Engineer: A phenylalanine in a loop beside several helices marks this site on a Bacteroidota transposase. The binder is a nanobody, numbered sequentially rather than by an antibody scheme.

Target: MSKRALKTYISKLPKKALEEQILELYEKFPAVKTYYDFAFNPKEDKLIQDAKAKIANEYFPLKRKRPKARRSVAQKFLKHFIKLGVDPHLVADVMCYNLEIALTFSMDKNVPDSFFRSMLNSFNELIQYTSVQGILPEFKERILKIYTDTQKQRWLFDDEFSKGLDIIDLD

Starting binder: DVQLQASGGGSVQAGGSLRLSCVASQNISRMRLVGWYRQVPGSQRERVALIFRDIPRYAGSVEGRFTISRDNAKNSIYLQMNNLKPEDSAVYYCRAKGSGSYWGQGTQVTVSS

A model of the two together, with the target as the first chain:
């Protein structure tokens, strides 16, 4: 079933029926509830703090177990925040945080080559996102510091990391 | 090379408070990870409280009782320990990690009951 079929159905409903349907979706589906609760009472700082804590727990867990270092945890949070319409500055902050904690984790650990590939993808995503959102100048210094740190640690794919910088319009 | 000096340990009765300090020999503002660990003889060193950048996290056994903080101007890391329990008795070590990974030499905390 398609977006077109849904559009046809809802275009025939009076305003009151549309309101009742939205309220029914809100009550029945947690994802819809979360979306509207955020729209009317956005506690973005708390949401970001909780995400950062869970991302950090992947690399520096407080319980007595080995780090899982699952890069997908940050990716899932970021995807969710973008879908919710979280302030782009906060999304970019989490993107930087994810790269910064990966740098801190890997500085004295052997990591597989796929780790560096995944972080390269995250780095390119950060640059693309900040560029598209029109906030790249505000994150330029932090992005360059991340790049410099990858260089200092001799991360794989340095040529590809440096090409990402070519997108940054420095004037 | 960064040297960390931990202090503020001592003996206290259960329910008491202590404040640990860790002073770095160099600027720690670039150390993205700071924290406090503890070790009981014969056991592995365990994580007590960590800050990555500006987000503190605590082990479940100390949450609500301990508060970690950092003061970059004083090159210092602190652990405020309230409502201490005998189970909190250990050698406490501070840590700073960023461009390098550094440990303090430890300070003994003893909680009697």
């Amino acid at each position: 079933m398609s977006k077109r079929a849904l559009k046809t159905y809802i275009s025939k409903l009076p305003k009151k029926a549309l309101e009742e349907q939205i309220l029914e979706l809100y009550e029945k589906f947690p994802a819809v509830k979360t979306y509207y609760d955020f729209a009317f009472n956005p506690k973005e700082d708390k949401l970001i703090q909780d995400a950062k804590a869970k991302i950090a727990n992947e690399y520096f867990p407080l319980k007595r177990k080995r780090p899982k270092a699952r890069r997908s945890v940050a990716q899932k949070f970021l995807k969710h925040f973008i879908k919710l319409g979280v302030d782009p500055h906060l999304v970019a902050d989490v993107m930087c945080y994810n790269l910064e904690i990966a740098l801190t984790f890997s500085m004295d650990k052997n990591v597989p080559d796929s780790f560096f590939r995944s972080m390269l993808n995250s780095f390119n995503e950060l640059i693309q996102y900040t560029s598209v959102q029109g906030i790249l100048p505000e994150f330029k210094e932090r992005i360059l510091k991340i790049y410099t740190d990858t260089q200092k640690q001799r991360w794989l794919f340095d040529d590809e990391f440096s090409k990402g910088l070519d997108i940054i319009d420095l004037d | 090379d960064v040297q960390l000096q931990a202090s503020g340990g001592g003996s206290v009765q259960a329910g008491g408070s202590l404040r640990l300090s860790c002073v770095a020999s160099q600027n720690i503002s670039r150390m993205r990870l700071v924290g406090w660990y503890r070790q009981v003889p014969g056991s592995q060193r365990e994580r007590v409280a960590l800050i990555f950048r500006d987000i503190p996290r605590y082990a479940g056994s100390v949450e609500g009782r301990f508060t970690i903080s950092r003061d970059n101007a004083k090159n210092s890391i602190y652990l405020q320990m309230n409502n201490l329990k005998p189970e909190d008795s250990a050698v406490y070590y501070c840590r700073a990690k960023g461009s390098g990974s550094y440990w303090g030499q430890g300070t003994q905390v003893t909680v009697s009951s």

Analyst: That is target F60, which meets binder L33 and L50. All structures and binding effects here are computed, and none is experimentally tested.

Engineer: Binder R32 pairs with target D149, F52 rests against target Y97, E100, I101 and T104, and Y58 grazes target L62. Do R32Y, F52Y and Y58Q make the binder stick better?

Analyst: No, predicted binding is much worse. The mutant has no reliable placement. Losing a charge pair or crowding in a hydroxyl could be responsible.

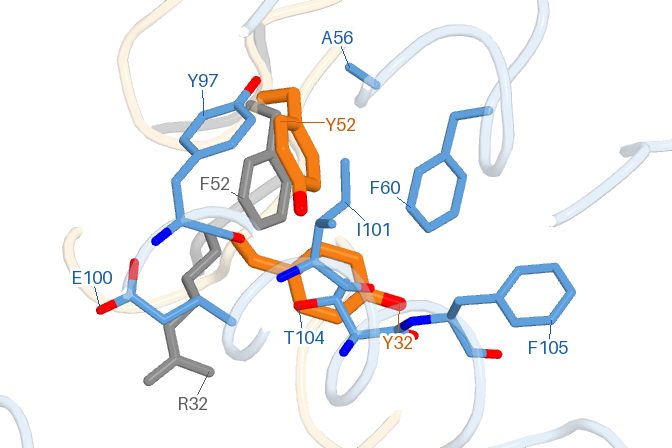
F52Y and R32Y overlaid on the earlier pose near target F60, Y97 and E100, with old side chains gray, new ones orange and target residues blue. Only one of the repeated predictions is pictured each time, with dashes for its possible hydrogen bonds; the text goes by what most predictions agree on, which may be fewer bonds.

Engineer: Binder L33 touches target F60, and G98 brushes target M107. R57 lies along target A53, A56 and L62, hydrogen-bonding to N57 and the F60 backbone. What is the impact of L33I, R57V and G98Y?

Analyst: Strongly negative, most likely. No dependable pose emerges. Valine cannot make arginine's side-chain hydrogen bonds, though any of the replacements may contribute.

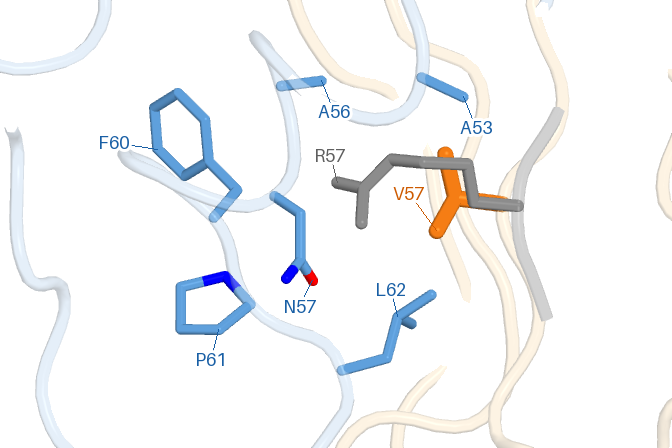
R57V overlaid on the earlier pose near target N57, F60 and L62.

Engineer: Does it bind better with F52Y, A59V and G100T? F52 sits against the target's Y97 helix, while A59 and G100 skim target L62 and M107.

Analyst: No, far worse in the prediction, with the pose uncertain. F52Y recurring makes it a suspect, but it is not isolated.

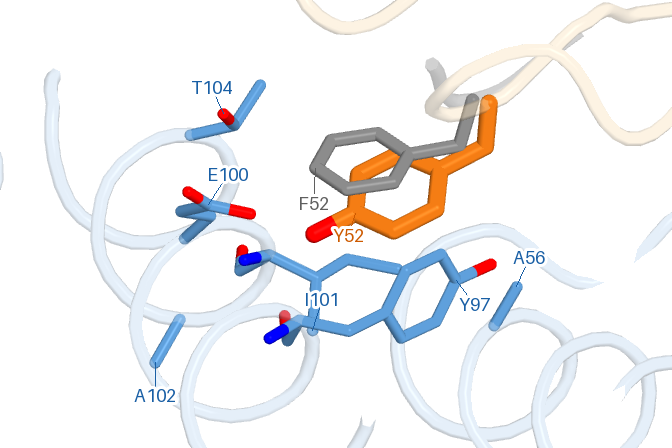
F52Y overlaid on the earlier pose near target Y97, E100, I101 and T104.

Engineer: Binder L50 contacts target F60 and L62, and G100 skims target M107. Do L50F and G100N strengthen binding?

Analyst: No, they are predicted to weaken it greatly. No convincing complex forms. The ring may be too bulky, or the binder's loop may need glycine's flexibility.

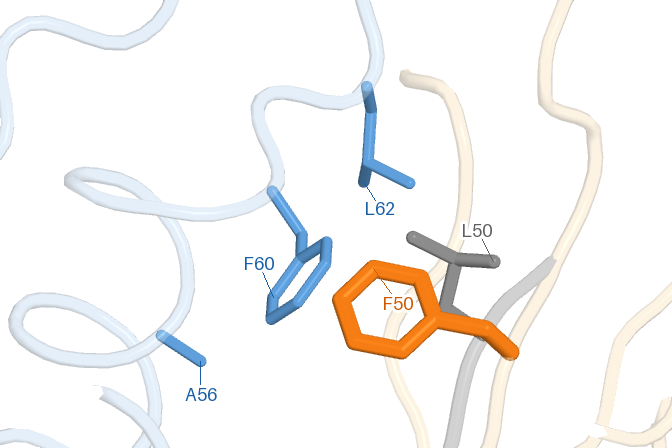
L50F beside target A56, F60 and L62.

Engineer: Binder P56 has no lasting target contact. How would you describe the effect of P56A?

Analyst: Positive, most likely, and this becomes the current lead. The alanine makes no steady contact either, but binder R53 and I55 gain contact with target Y97. Removing proline's constraint may let CDR2 settle closer.

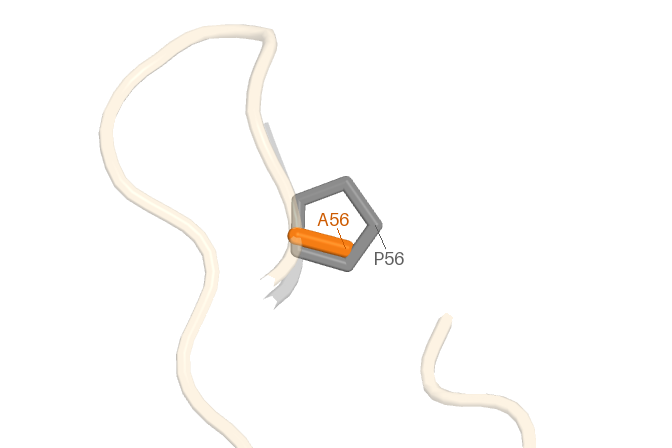
P56A, with no target residue close enough to draw.

Engineer: Binder M31 has no steady contact, I55 touches target Q49, K52, A53 and Y97, and S101 grazes target M107. Is binding better with M31S, I55V and S101D?

Analyst: Yes, it is predicted to be better, so these join the current lead. The S31 backbone hydrogen-bonds to target T104, V55 keeps all but Q49, and D101 has no stable partner. Binder D54 now hydrogen-bonds to target Q49, and K97 reaches target F60. These gains may outweigh R32 losing its bridge to target D149.

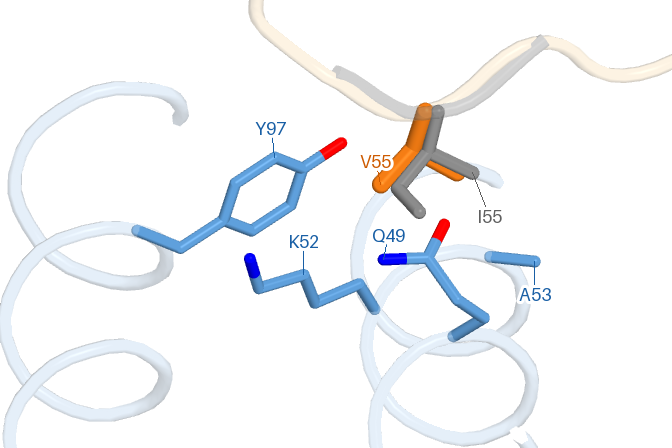
I55V beside target Q49, K52, A53 and Y97.

Engineer: Binder R53 forms a salt bridge with target E100, and R57 bonds to target N57 and F60. Do R53H and R57T tighten the grip?

Analyst: No, modelled binding falls sharply, and the placement becomes unreliable. Shorter, largely neutral side chains probably cannot maintain those polar links.

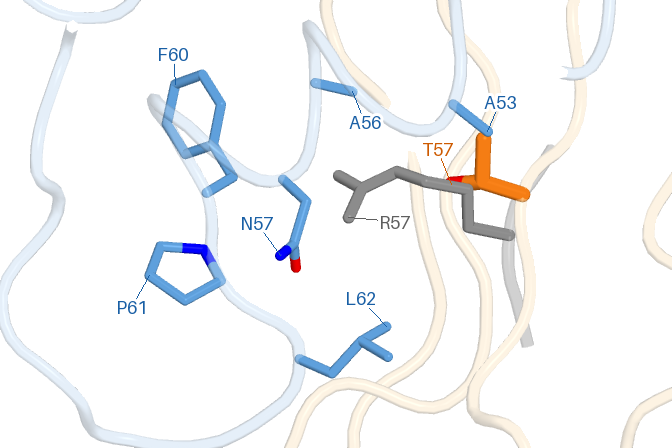
R57T beside target N57, F60 and L62.

Engineer: What does R57M do alone, given that arginine's bonds and its contact with target A53, A56 and L62?

Analyst: The expected effect is strongly negative. Methionine keeps A53 and A56 but loses L62 and the hydrogen bonds, and binder R47 lets go of the target R64 backbone. Length without a polar tip seems insufficient.

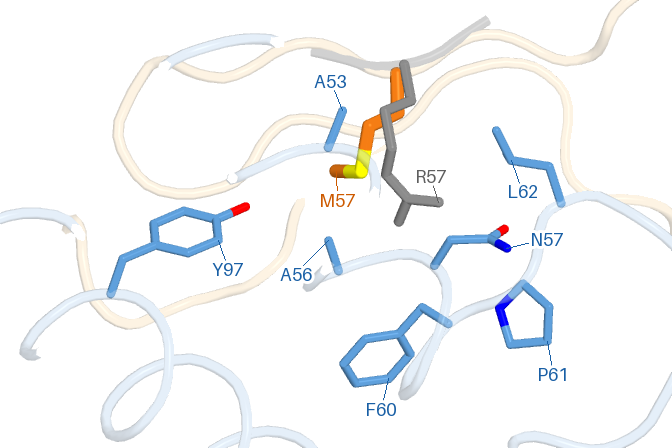
R57M beside target A53, A56, N57 and L62.

Engineer: Binder R30 now lacks a steady contact, and S99 brushes target M107. Does it bind better with R30L and S99D?

Analyst: Yes, better by prediction, and both enter the current lead. L30 has no regular partner, and D99 sits near the like-charged target D149. Binder R32 regains its bridge to D149, while the S31 and D54 hydrogen bonds disappear. The restored bridge may help, but neither replacement can be credited separately.

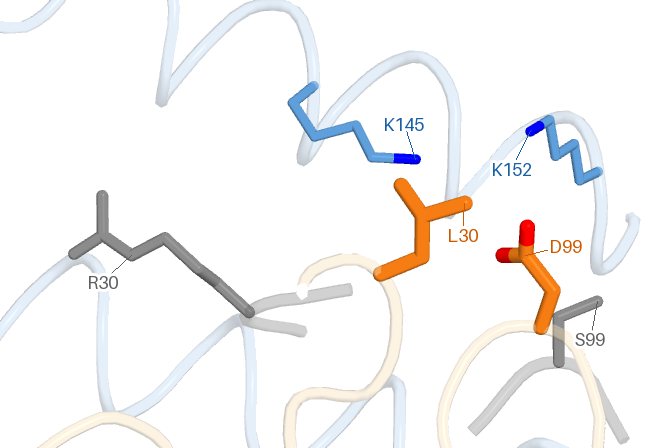
S99D and R30L near target K145 and K152, with the old binder overlaid on the new pose.

Engineer: Binder D54 pairs with target K52 but lies near the acidic target D93. Does D54N improve adhesion?

Analyst: No, computed binding is much worse. Asparagine hardly reaches K52. Since its shape resembles aspartate's, the lost attraction probably matters more than any repulsion relieved.

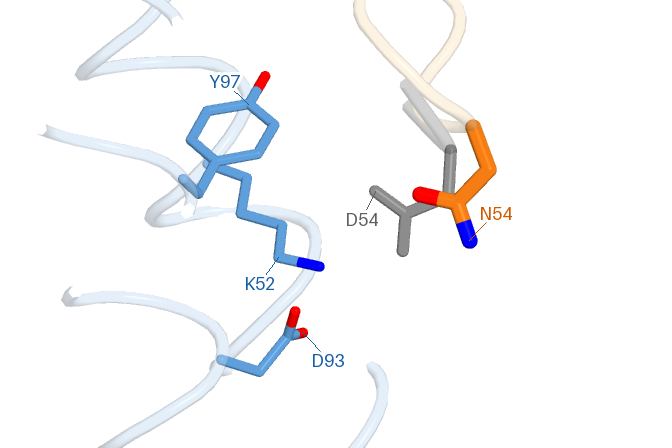
D54N beside target K52, D93 and Y97.

Engineer: Binder R32 bridges to target D149, and R57 bonds to target N57 and F60. K97 touches target F60, T104 and M107 and pairs with D108. What is the impact of R32K, R57L and K97Q?

Analyst: Very negative, most likely. K32 keeps its bridge, L57 makes only nonpolar contacts, and Q97 retains just target T104. The lost hydrogen bonds and D108 pairing are plausible causes.

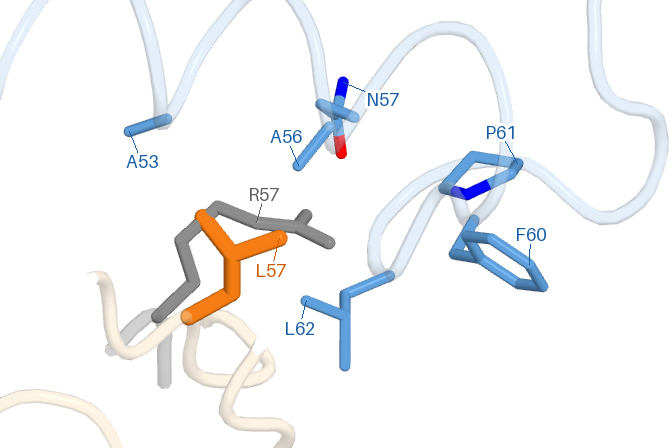
R57L beside target A53, A56, N57 and L62.

Engineer: Is binding better with R32I, R53W and R57S? Those arginines engage target D149, E100 and N57, respectively.

Analyst: No, it is predicted to be far worse, with no trustworthy pose. Removing so much charge and hydrogen bonding together probably costs too much.

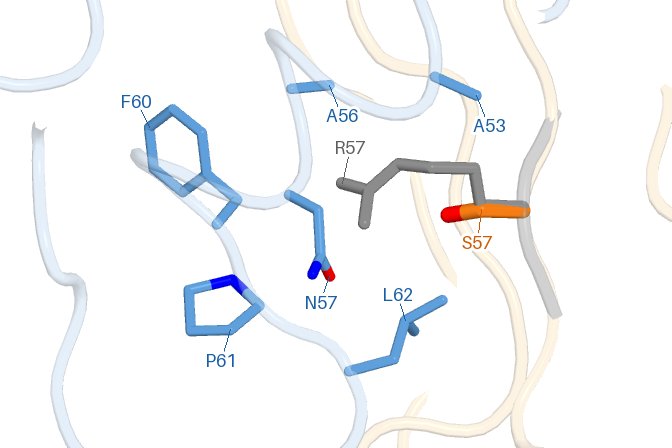
R57S overlaid on the earlier pose near target N57, F60 and L62.

Engineer: Binder R57 bonds to target N57 and F60, K97 pairs with target D108, and D99 neighbors target D149. Do R57V, K97F and D99W make it stick better?

Analyst: No, predicted binding drops steeply. W99 spreads across target M107, D149, K152 and Q153, and F97 touches target F60, T104 and D108. But V57 makes no hydrogen bonds, and the bridges to D108 and D149 vanish. Added bulk apparently does not compensate.

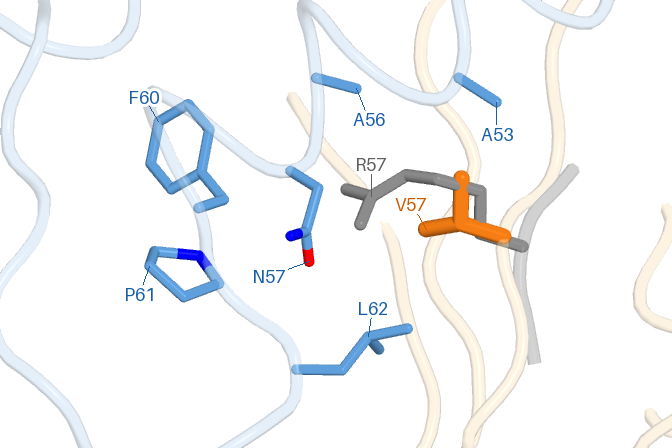
R57V beside target A53, N57 and L62.

Engineer: How would you rate R57I, where arginine lies along target A53, A56 and L62 and bonds to N57 and F60?

Analyst: Strongly negative, most likely. Isoleucine preserves the packing but not the hydrogen bonds, and binder R47 again releases target R64. As with methionine, the missing polar tip is the likely cause.

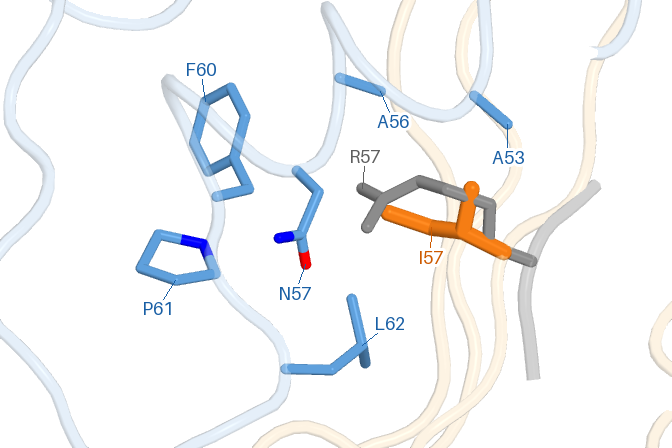
R57I beside target A53, A56, N57 and L62.

Engineer: Binder R53 touches target Y97 and pairs with E100, near the positive R142. Does it bind better with R53K?

Analyst: No, about the same in the prediction, so the current lead stays. Lysine loses Y97 but keeps the E100 bridge, suggesting that positive charge is what counts here.

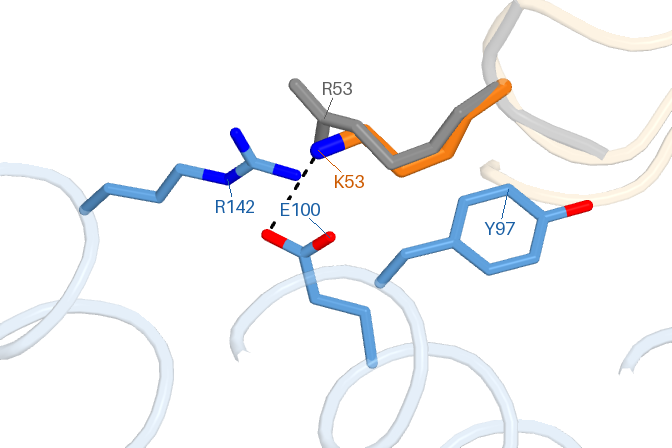
R53K beside target Y97, E100 and R142.

Engineer: Which design comes out best, and what does this target want?

Analyst: The best carries R30L, M31S, I55V, P56A, S99D and S101D. Its predicted binding is far better than the start's, and its modelled interface is confident.

Final binder: DVQLQASGGGSVQAGGSLRLSCVASQNISLSRLVGWYRQVPGSQRERVALIFRDVARYAGSVEGRFTISRDNAKNSIYLQMNNLKPEDSAVYYCRAKGDGDYWGQGTQVTVSS

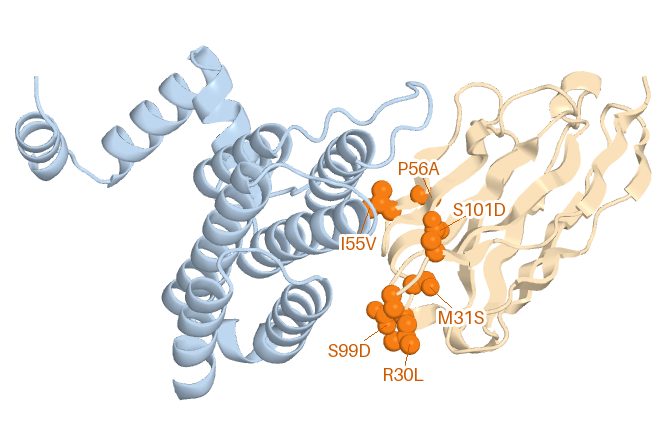
The final complex, with the target pale blue, the binder pale orange and changed side chains as orange spheres.

Analyst: The predictions favor arginine at binder position 57, bonding to target N57 and the F60 backbone, aspartate at 54 facing target K52, and arginine or lysine at 53 facing target E100. Alanine is preferred to proline at 56.

Other parts of the interface lack individual tests. Binder R32 and K97 pair with target D149 and D108, and framework R47 bonds to the backbone of target P61, R64 and K65. Binder L33, L50 and F52 supply nonpolar contact with target F60, L62 and the Y97 helix.

The gains come from replacements around these anchors. The predictions argue against neutralizing D54 or trading R57 for a hydrophobic residue and, more tentatively, against enlarging L50 or F52.